# Residue replacements in an antibody Fv against a *Bartonella bovis* phage-related protein

Target: MSNVIPWIRFYLDDWASGTGGMTPEQRGIYIMLLICMYDKKSPVKEDFKTLARVCNCTEKKLATVVDYLIKNDKLVQTNEGLWNLRVEEELKEAAFIQEQEENYGN

Starting Fv, with heavy (HC) and light (LC) chains each numbered sequentially: VH: EVQLVESGGGLVQPGGSLRLSCATSGYTISTAYMHWMRQAPGKGLEWVAGIRVSPGRISYADSVKGRFTISVDKSKNTLYLQMNSLRAEDTAVYYCARRVIPSYGGNGNSFDVWGQGTLVTVSS VL: DIQMTQSPSSLSASVGDRVTITCRASQDINNYLNWYQQKPGKAPKLLIYYADKLESGVPSRFSGSGSGTDYTLTISSLQPEDFATYYCQQTDSSPLTFGAGTKVEIK

In silico complex, binder last:
Amino acid sequence: MSNVIPWIRFYLDDWASGTGGMTPEQRGIYIMLLICMYDKKSPVKEDFKTLARVCNCTEKKLATVVDYLIKNDKLVQTNEGLWNLRVEEELKEAAFIQEQEENYGN
Amino acid sequence: EVQLVESGGGLVQPGGSLRLSCATSGYTISTAYMHWMRQAPGKGLEWVAGIRVSPGRISYADSVKGRFTISVDKSKNTLYLQMNSLRAEDTAVYYCARRVIPSYGGNGNSFDVWGQGTLVTVSS
Amino acid sequence: DIQMTQSPSSLSASVGDRVTITCRASQDINNYLNWYQQKPGKAPKLLIYYADKLESGVPSRFSGSGSGTDYTLTISSLQPEDFATYYCQQTDSSPLTFGAGTKVEIK
Repeated sequence: MSNVIPWIRFYLDDWASGTGGMTPEQRGIYIMLLICMYDKKSPVKEDFKTLARVCNCTEKKLATVVDYLIKNDKLVQTNEGLWNLRVEEELKEAAFIQEQEENYGN
Repeated sequence: EVQLVESGGGLVQPGGSLRLSCATSGYTISTAYMHWMRQAPGKGLEWVAGIRVSPGRISYADSVKGRFTISVDKSKNTLYLQMNSLRAEDTAVYYCARRVIPSYGGNGNSFDVWGQGTLVTVSS
Repeated sequence: DIQMTQSPSSLSASVGDRVTITCRASQDINNYLNWYQQKPGKAPKLLIYYADKLESGVPSRFSGSGSGTDYTLTISSLQPEDFATYYCQQTDSSPLTFGAGTKVEIK
């Protein structure tokens, strides 16, 4: 709990434009996977049993949506699991802002 | 259609100054991540400087730090490179380029649009 | 700084040949590797991003592969319009760096 980021910056046009062709179910699974990645600050293992419970869907539905997300350039597969490069950029930016605040707070 | 058009190149003596412009159209520069690249005649590509307009982050290649200044005029939708204390090794074609960064819609971290380039020659 | 070592520096090939160009980074760049094509007097054109993703409008005969420090651009069947210089570029960390280029020439 003490190391969990309780909130993130959310860029509305980025999300709306990037997910504009997606169904509500695809968007719901996508955002829940992003939340897992933000919470862990690293790729999430492709444990579809666990991820399906997190996303409140069947494993079959999750596998179908994950395949869609990879094919449509919204997720990447890594040796450590599923990842999102926009999450990575935001985590880098958050770390940079924190460093600048610490330097000025001194 | 996104277009980038560089201007301001020319012949200048060592120690002189030039300001390059990159006019942008079909693209809102106020949220942009824009870079300058250069290519000496017959040589490869070199990164020069980058600016992320919001949240206002700037970076420079070591070879130009302290001599070059990258900036944006949001009202004119224009990127600039102020080049001071020019040296012979700064002779190159200068390109501006748009950096695509990852978004919730796509994984790009690349330079998908480039201008045509403007030649800077530093010679006595 | 991340050095990008590109090989070969040049090659000669015929239309229809399979061409392979390699790029090695001095450290892991986490697939943040792009490939560009440049023809004389023209700006570079993006072909491949994130090691293996094909840019929109680029012919499928171009493909990228690799991970970690070692990356490859492949042209499966060389066409007359593919004679150009090819550059790799890493965007993992600043300063952004390019390979020295590979000139693909007509045999």

All structures and binding outcomes here were predicted by computer, not measured.

## Step 1: LC p.Lys53Arg/p.Ser94Asp

LC Lys53, in CDR-L2, only grazed Asp73 (residues without a chain label belong to the target). LC Ser94, in CDR-L3, had no stable contact. With both replacements, the binder was predicted to bind more avidly and became the best design so far.

LC Arg53 formed a salt bridge with Asp73, while LC Asp94 stayed unengaged. Arginine's longer reach probably helped, although neither replacement was tried alone.

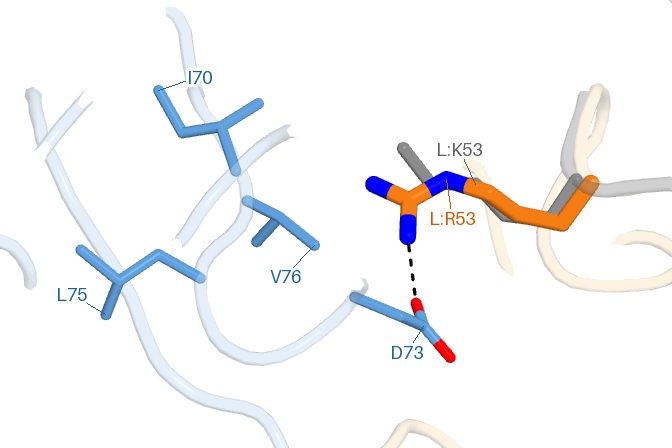
LC p.Lys53Arg near Ile70, Asp73 and Leu75, with old side chain gray, new orange and target residues blue. Throughout, dashed lines are the polar contacts of just the one model drawn; the discussion ignores those that don't recur across predictions.

## Step 2: HC p.Arg57Val/p.Tyr104Leu

HC Arg57, in CDR-H2, formed salt bridges with Glu89 and Glu93 and lay against Phe96. HC Tyr104, in CDR-H3, nestled among Asp14, Trp15, Leu34 and Arg86, hydrogen-bonding to Tyr38 and, through its backbone, to Asp14 and Tyr30. Carrying this pair, the binder was expected to bind far less readily.

No reliable pose emerged. Losing the charge, the phenol ring or both could have been responsible.

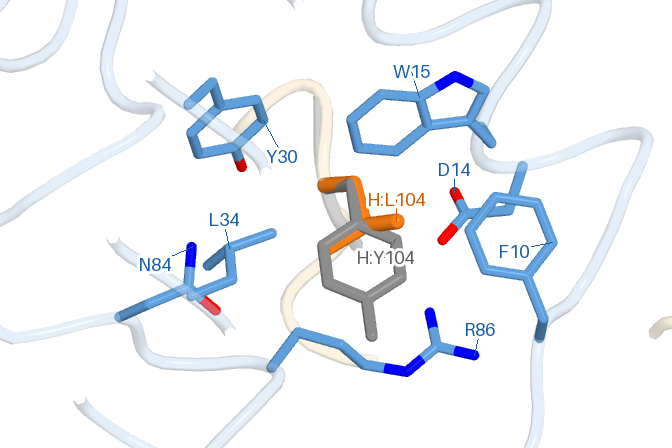
HC p.Tyr104Leu near Asp14, Trp15 and Leu34.

## Step 3: HC p.Pro55Val/p.Tyr104Trp

HC Pro55, in CDR-H2, rested on Glu93, Phe96 and Ile97, while HC Tyr104 occupied its pocket beside Trp15. The computed verdict was greatly reduced binding.

HC Val55 kept proline's partners. HC Trp104 kept the backbone bonds and reached Val87, but merely pressed against Tyr38. The lost hydrogen bond was a plausible cause.

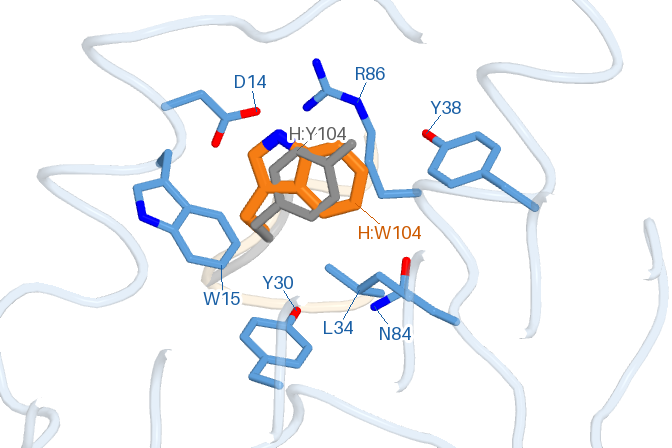
HC p.Tyr104Trp near Trp15, Tyr38 and Arg86.

## Step 4: HC p.Pro102Ile and LC p.Tyr50Asp

HC Pro102, in CDR-H3, lay against Leu85, Arg86 and Glu89. LC Tyr50, in CDR-L2, covered Val76 and Leu85. Grafting these replacements onto the best design so far greatly loosened its predicted grip.

The model could not place the binder confidently. Isoleucine may have relaxed the loop, and aspartate probably suited the hydrophobic patch poorly.

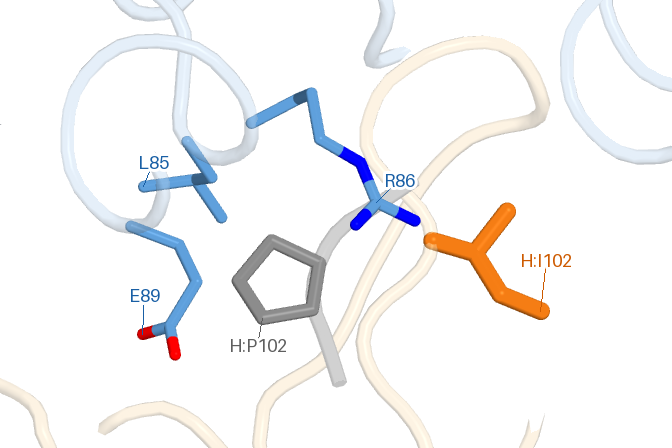
HC p.Pro102Ile near Leu85, Arg86 and Glu89.

## Step 5: HC p.Tyr104Asp and LC p.Tyr50Asp

These tyrosines contacted the Trp15 pocket and the Val76–Leu85 patch, respectively. In short, much worse binding was predicted.

The pose was again uncertain. Both replacements put a small charged group where a ring had been, which probably sacrificed packing.

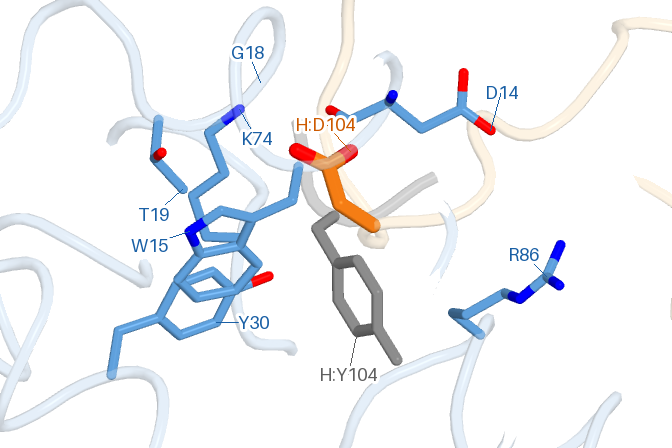
HC p.Tyr104Asp near Asp14, Trp15 and Tyr30.

## Step 6: HC p.Arg52His and LC p.Tyr50Asp

HC Arg52, in CDR-H2, formed salt bridges with Glu89 and Glu93, and LC Tyr50 covered Val76 and Leu85. With both replaced, the modelled binder bound far less avidly.

HC His52 offered the glutamates hydrogen bonds instead of salt bridges, and LC Asp50 sat near the similarly charged Asp73. HC Asn107 lost a hydrogen bond to Asp73, and LC Tyr32 lost one to Glu88. Poorer charge matching probably outweighed new contacts, such as HC Tyr33 with Glu89.

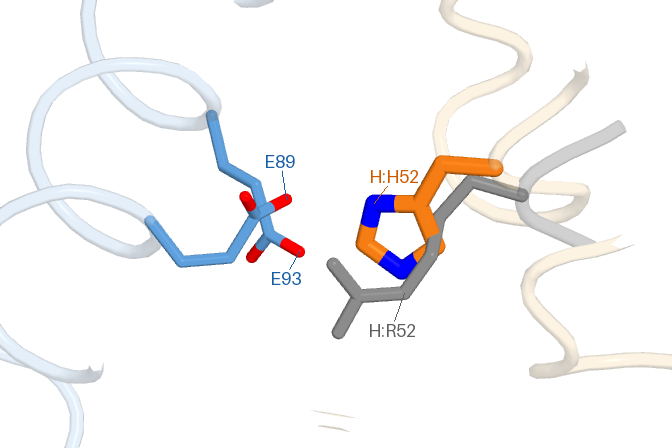
HC p.Arg52His near Glu89 and Glu93.

## Step 7: HC p.Tyr104Gln

HC Tyr104 had both filled its pocket and bonded to Tyr38. Bearing glutamine there, the binder was predicted to bind far less readily.

No dependable pose was found, suggesting that a flexible hydrogen-bonding group could not stand in for the phenol ring.

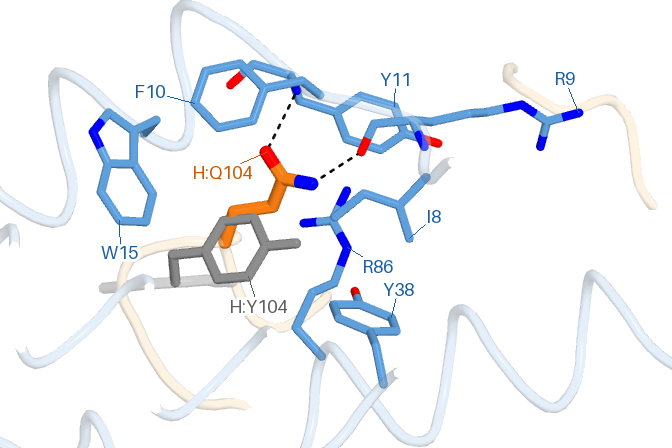
HC p.Tyr104Gln near Trp15, Tyr38 and Arg86.

## Step 8: HC p.Tyr104Glu

The same tyrosine lay against both Asp14 and Arg86. The predicted verdict on glutamate was sharply reduced binding.

The binder's position was unresolved. Any attraction to Arg86 apparently failed to offset losing the ring and bringing acid near Asp14.

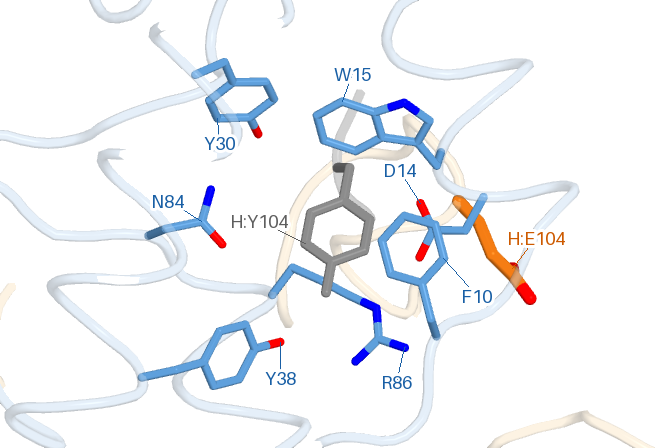
HC p.Tyr104Glu, overlaid on the earlier pose, near Asp14, Tyr38 and Arg86.

## Step 9: HC p.Gly56Pro/p.Gly105Arg

HC Gly56, in CDR-H2, brushed Phe96, while HC Gly105, in CDR-H3, hydrogen-bonded to Lys74 through its backbone. Adding these replacements to the best design so far greatly weakened its computed grip.

There was no trustworthy pose. Glycine permits backbone angles that other residues resist, so either loop may have been distorted.

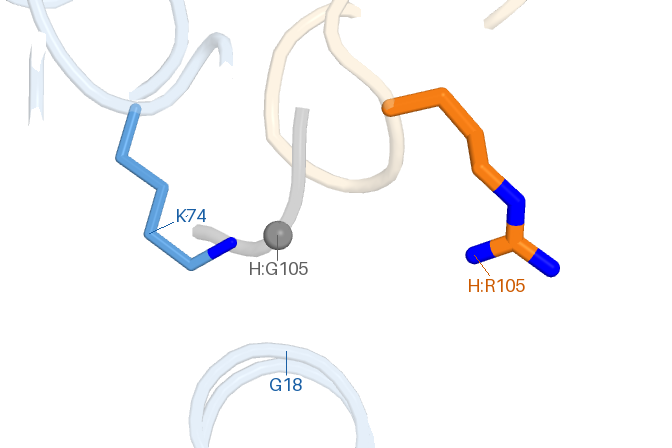
HC p.Gly105Arg, overlaid on the earlier pose, near Gly18 and Lys74.

## Step 10: HC p.Pro102Lys and LC p.Arg53Ile

HC Pro102 sat against Leu85, Arg86 and Glu89, and LC Arg53 paired with Asp73. The forecast, briefly, was much worse binding.

No convincing complex formed. Isoleucine could not keep the salt bridge, and lysine may have loosened the loop or repelled Arg86.

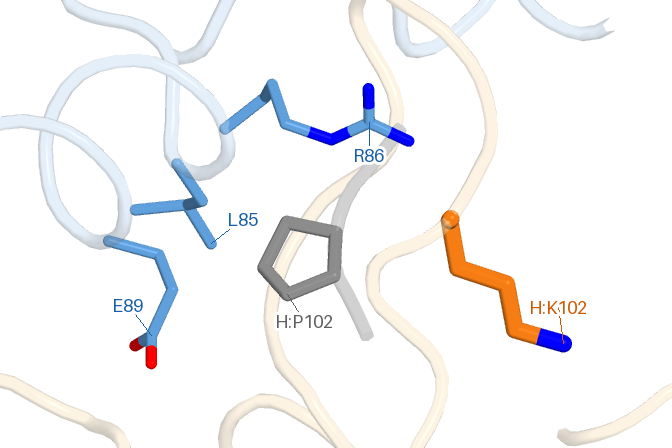
HC p.Pro102Lys near Leu85, Arg86 and Glu89.

## Step 11: HC p.Gly105Asp/p.Gly106Asn

HC Gly105 bonded to Lys74, and neighbouring HC Gly106 skimmed Asp73. With these replacements, the binder was expected to bind less avidly.

HC Asp105 instead bonded to Ser17 and touched Gly18, while HC Asn106 made no lasting contact. HC Tyr104 lost its hydrogen bonds to Asp14 and Tyr38, suggesting that the loop had shifted.

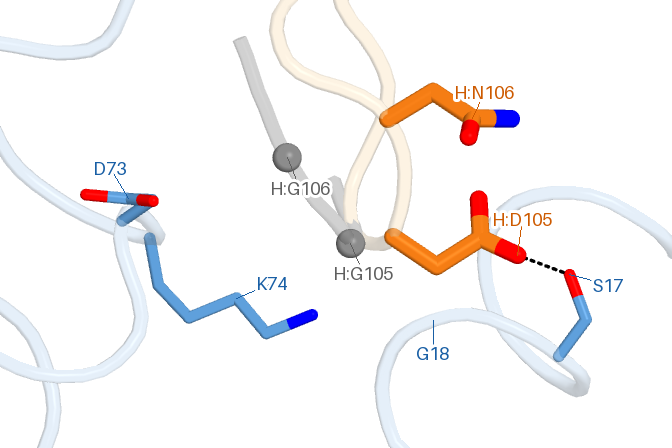
HC p.Gly105Asp/p.Gly106Asn near Ser17, Gly18, Asp73 and Lys74.

## Step 12: HC p.Pro55Ser/p.Pro102Phe

HC Pro55 rested on Glu93, Phe96 and Ile97, and HC Pro102 on Leu85, Arg86 and Glu89. So altered, the binder was predicted to bind far less readily.

HC Ser55 bonded to Glu93 and still touched Phe96 and Ile97, but HC Phe102 only grazed Asp14 and Arg86. HC Tyr104 lost hydrogen bonds to Asp14 and Tyr38, and HC Asn107 a backbone bond to Asp73. The bulky ring may have displaced CDR-H3.

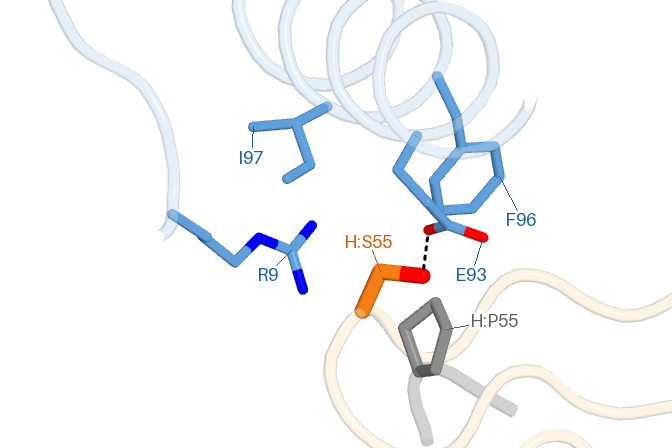
HC p.Pro55Ser near Glu93, Phe96 and Ile97.

## Step 13: HC p.Tyr104Trp

This step isolated one replacement from step 3, at the tyrosine bonded to Tyr38. The modelled verdict was greatly reduced binding.

This time the pose was unreliable. Aromaticity was apparently insufficient without tyrosine's size and hydroxyl.

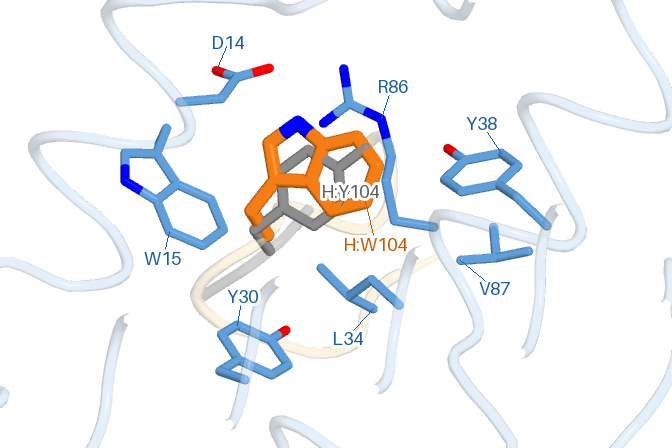
HC p.Tyr104Trp near Trp15, Leu34 and Tyr38.

## Step 14: HC p.Pro102Ser

Here only the proline against Leu85, Arg86 and Glu89 changed. Placing serine in the best design so far greatly loosened its predicted grip.

No firm pose resulted. Together with the isoleucine, lysine and phenylalanine variants, this suggested that proline's rigid ring shaped the loop presenting HC Tyr104.

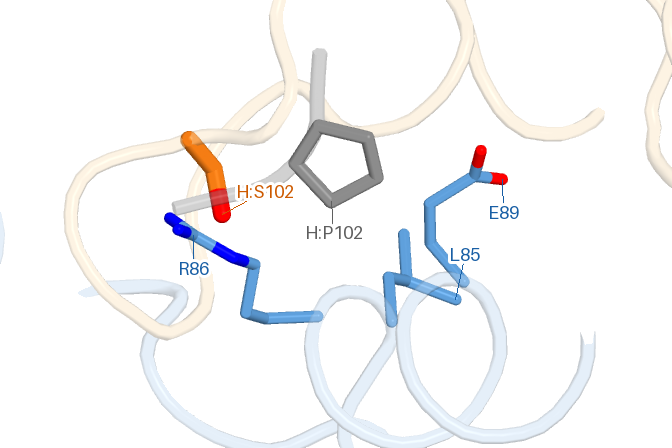
HC p.Pro102Ser near Leu85, Arg86 and Glu89.

## Step 15: HC p.Pro55Val

This step isolated the other replacement from step 3, at the proline touching Glu93, Phe96 and Ile97. In short, better binding was predicted, and this became the best design so far.

HC Val55 touched the same residues, while HC Tyr104 gained packing against Tyr30. Branched valine may have fitted the helix surface better, though the contacts did not clearly explain the gain. The accompanying tryptophan had apparently masked it in step 3.

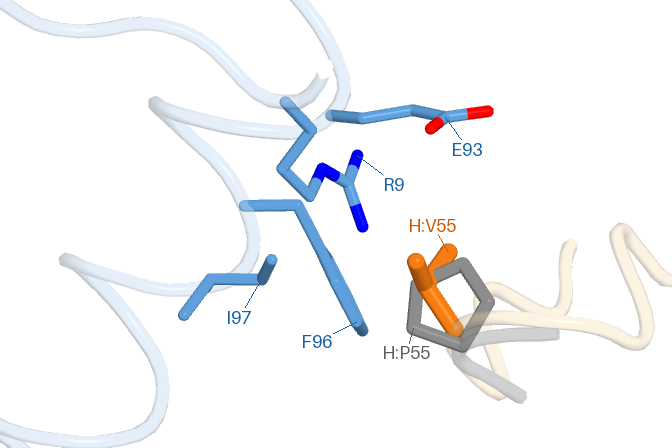
HC p.Pro55Val near Glu93, Phe96 and Ile97.

## Step 16: HC p.Asn107Gln and LC p.Tyr50Gln

HC Asn107, in CDR-H3, hydrogen-bonded to Asp73 and lay against it and Leu85. LC Tyr50 covered Val76 and Leu85. With both glutamines, the binder was predicted to bind more avidly, and the pair was kept.

HC Gln107 lost the side-chain bond to Asp73 but retained the backbone bonds, spread across Lys74, Leu75, Val76 and Asn84, and bonded to the backbone of Leu85. LC Gln50 touched only Val76. Elsewhere, LC Asp28 bonded to Asn79, and HC Pro102 lost contact with Glu89. The smaller, neutral LC residue may have made room for the longer HC one, but their contributions were not separated.

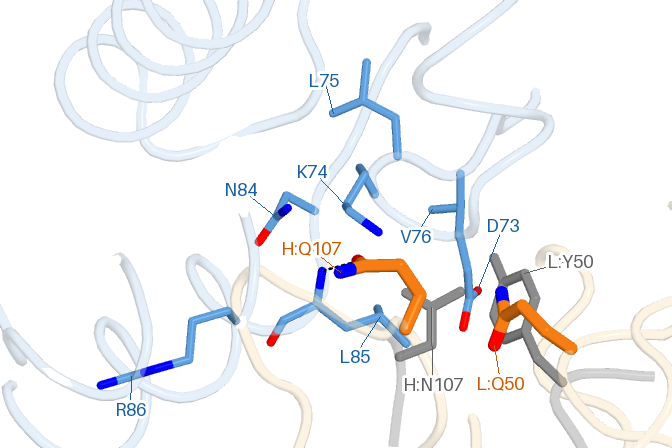
HC p.Asn107Gln and LC p.Tyr50Gln near Asp73, Val76, Asn84 and Leu85.

## The resulting design

The best design overall carried HC p.Pro55Val/p.Asn107Gln and LC p.Tyr50Gln/p.Lys53Arg/p.Ser94Asp. Its interface was modelled confidently, with far better predicted binding than at the start.

Final sequence: VH: EVQLVESGGGLVQPGGSLRLSCATSGYTISTAYMHWMRQAPGKGLEWVAGIRVSVGRISYADSVKGRFTISVDKSKNTLYLQMNSLRAEDTAVYYCARRVIPSYGGQGNSFDVWGQGTLVTVSS VL: DIQMTQSPSSLSASVGDRVTITCRASQDINNYLNWYQQKPGKAPKLLIYQADRLESGVPSRFSGSGSGTDYTLTISSLQPEDFATYYCQQTDSDPLTFGAGTKVEIK

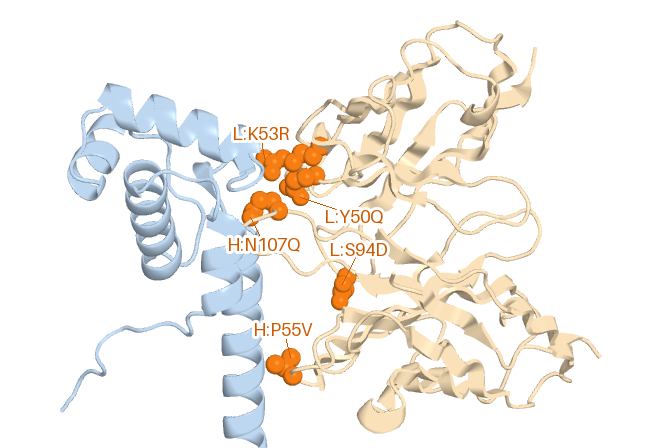
The final complex, with target pale blue, binder pale orange and replaced side chains as orange spheres.

## What the predictions favored

The predictions favored tyrosine at HC 104, filling the pocket around Trp15 and bonding to Tyr38, apparently supported by proline at HC 102 and glycine at HC 105. Acidic target residues were met by arginines: HC 52 and HC 57 around Glu89 and Glu93, and LC 53 at Asp73. Valine at HC 55 suited Phe96 and Ile97, while glutamines at HC 107 and LC 50 together suited the Val76–Leu85 surface. LC Tyr32 and LC Tyr49, never varied, bonded to Glu88 and Asp73, respectively.

The predictions argued against replacing HC Tyr104 or HC Pro102. On the weaker evidence of paired replacements, they also discouraged removing those arginines or the loop glycines, and placing an acid at LC 50 beside Asp73.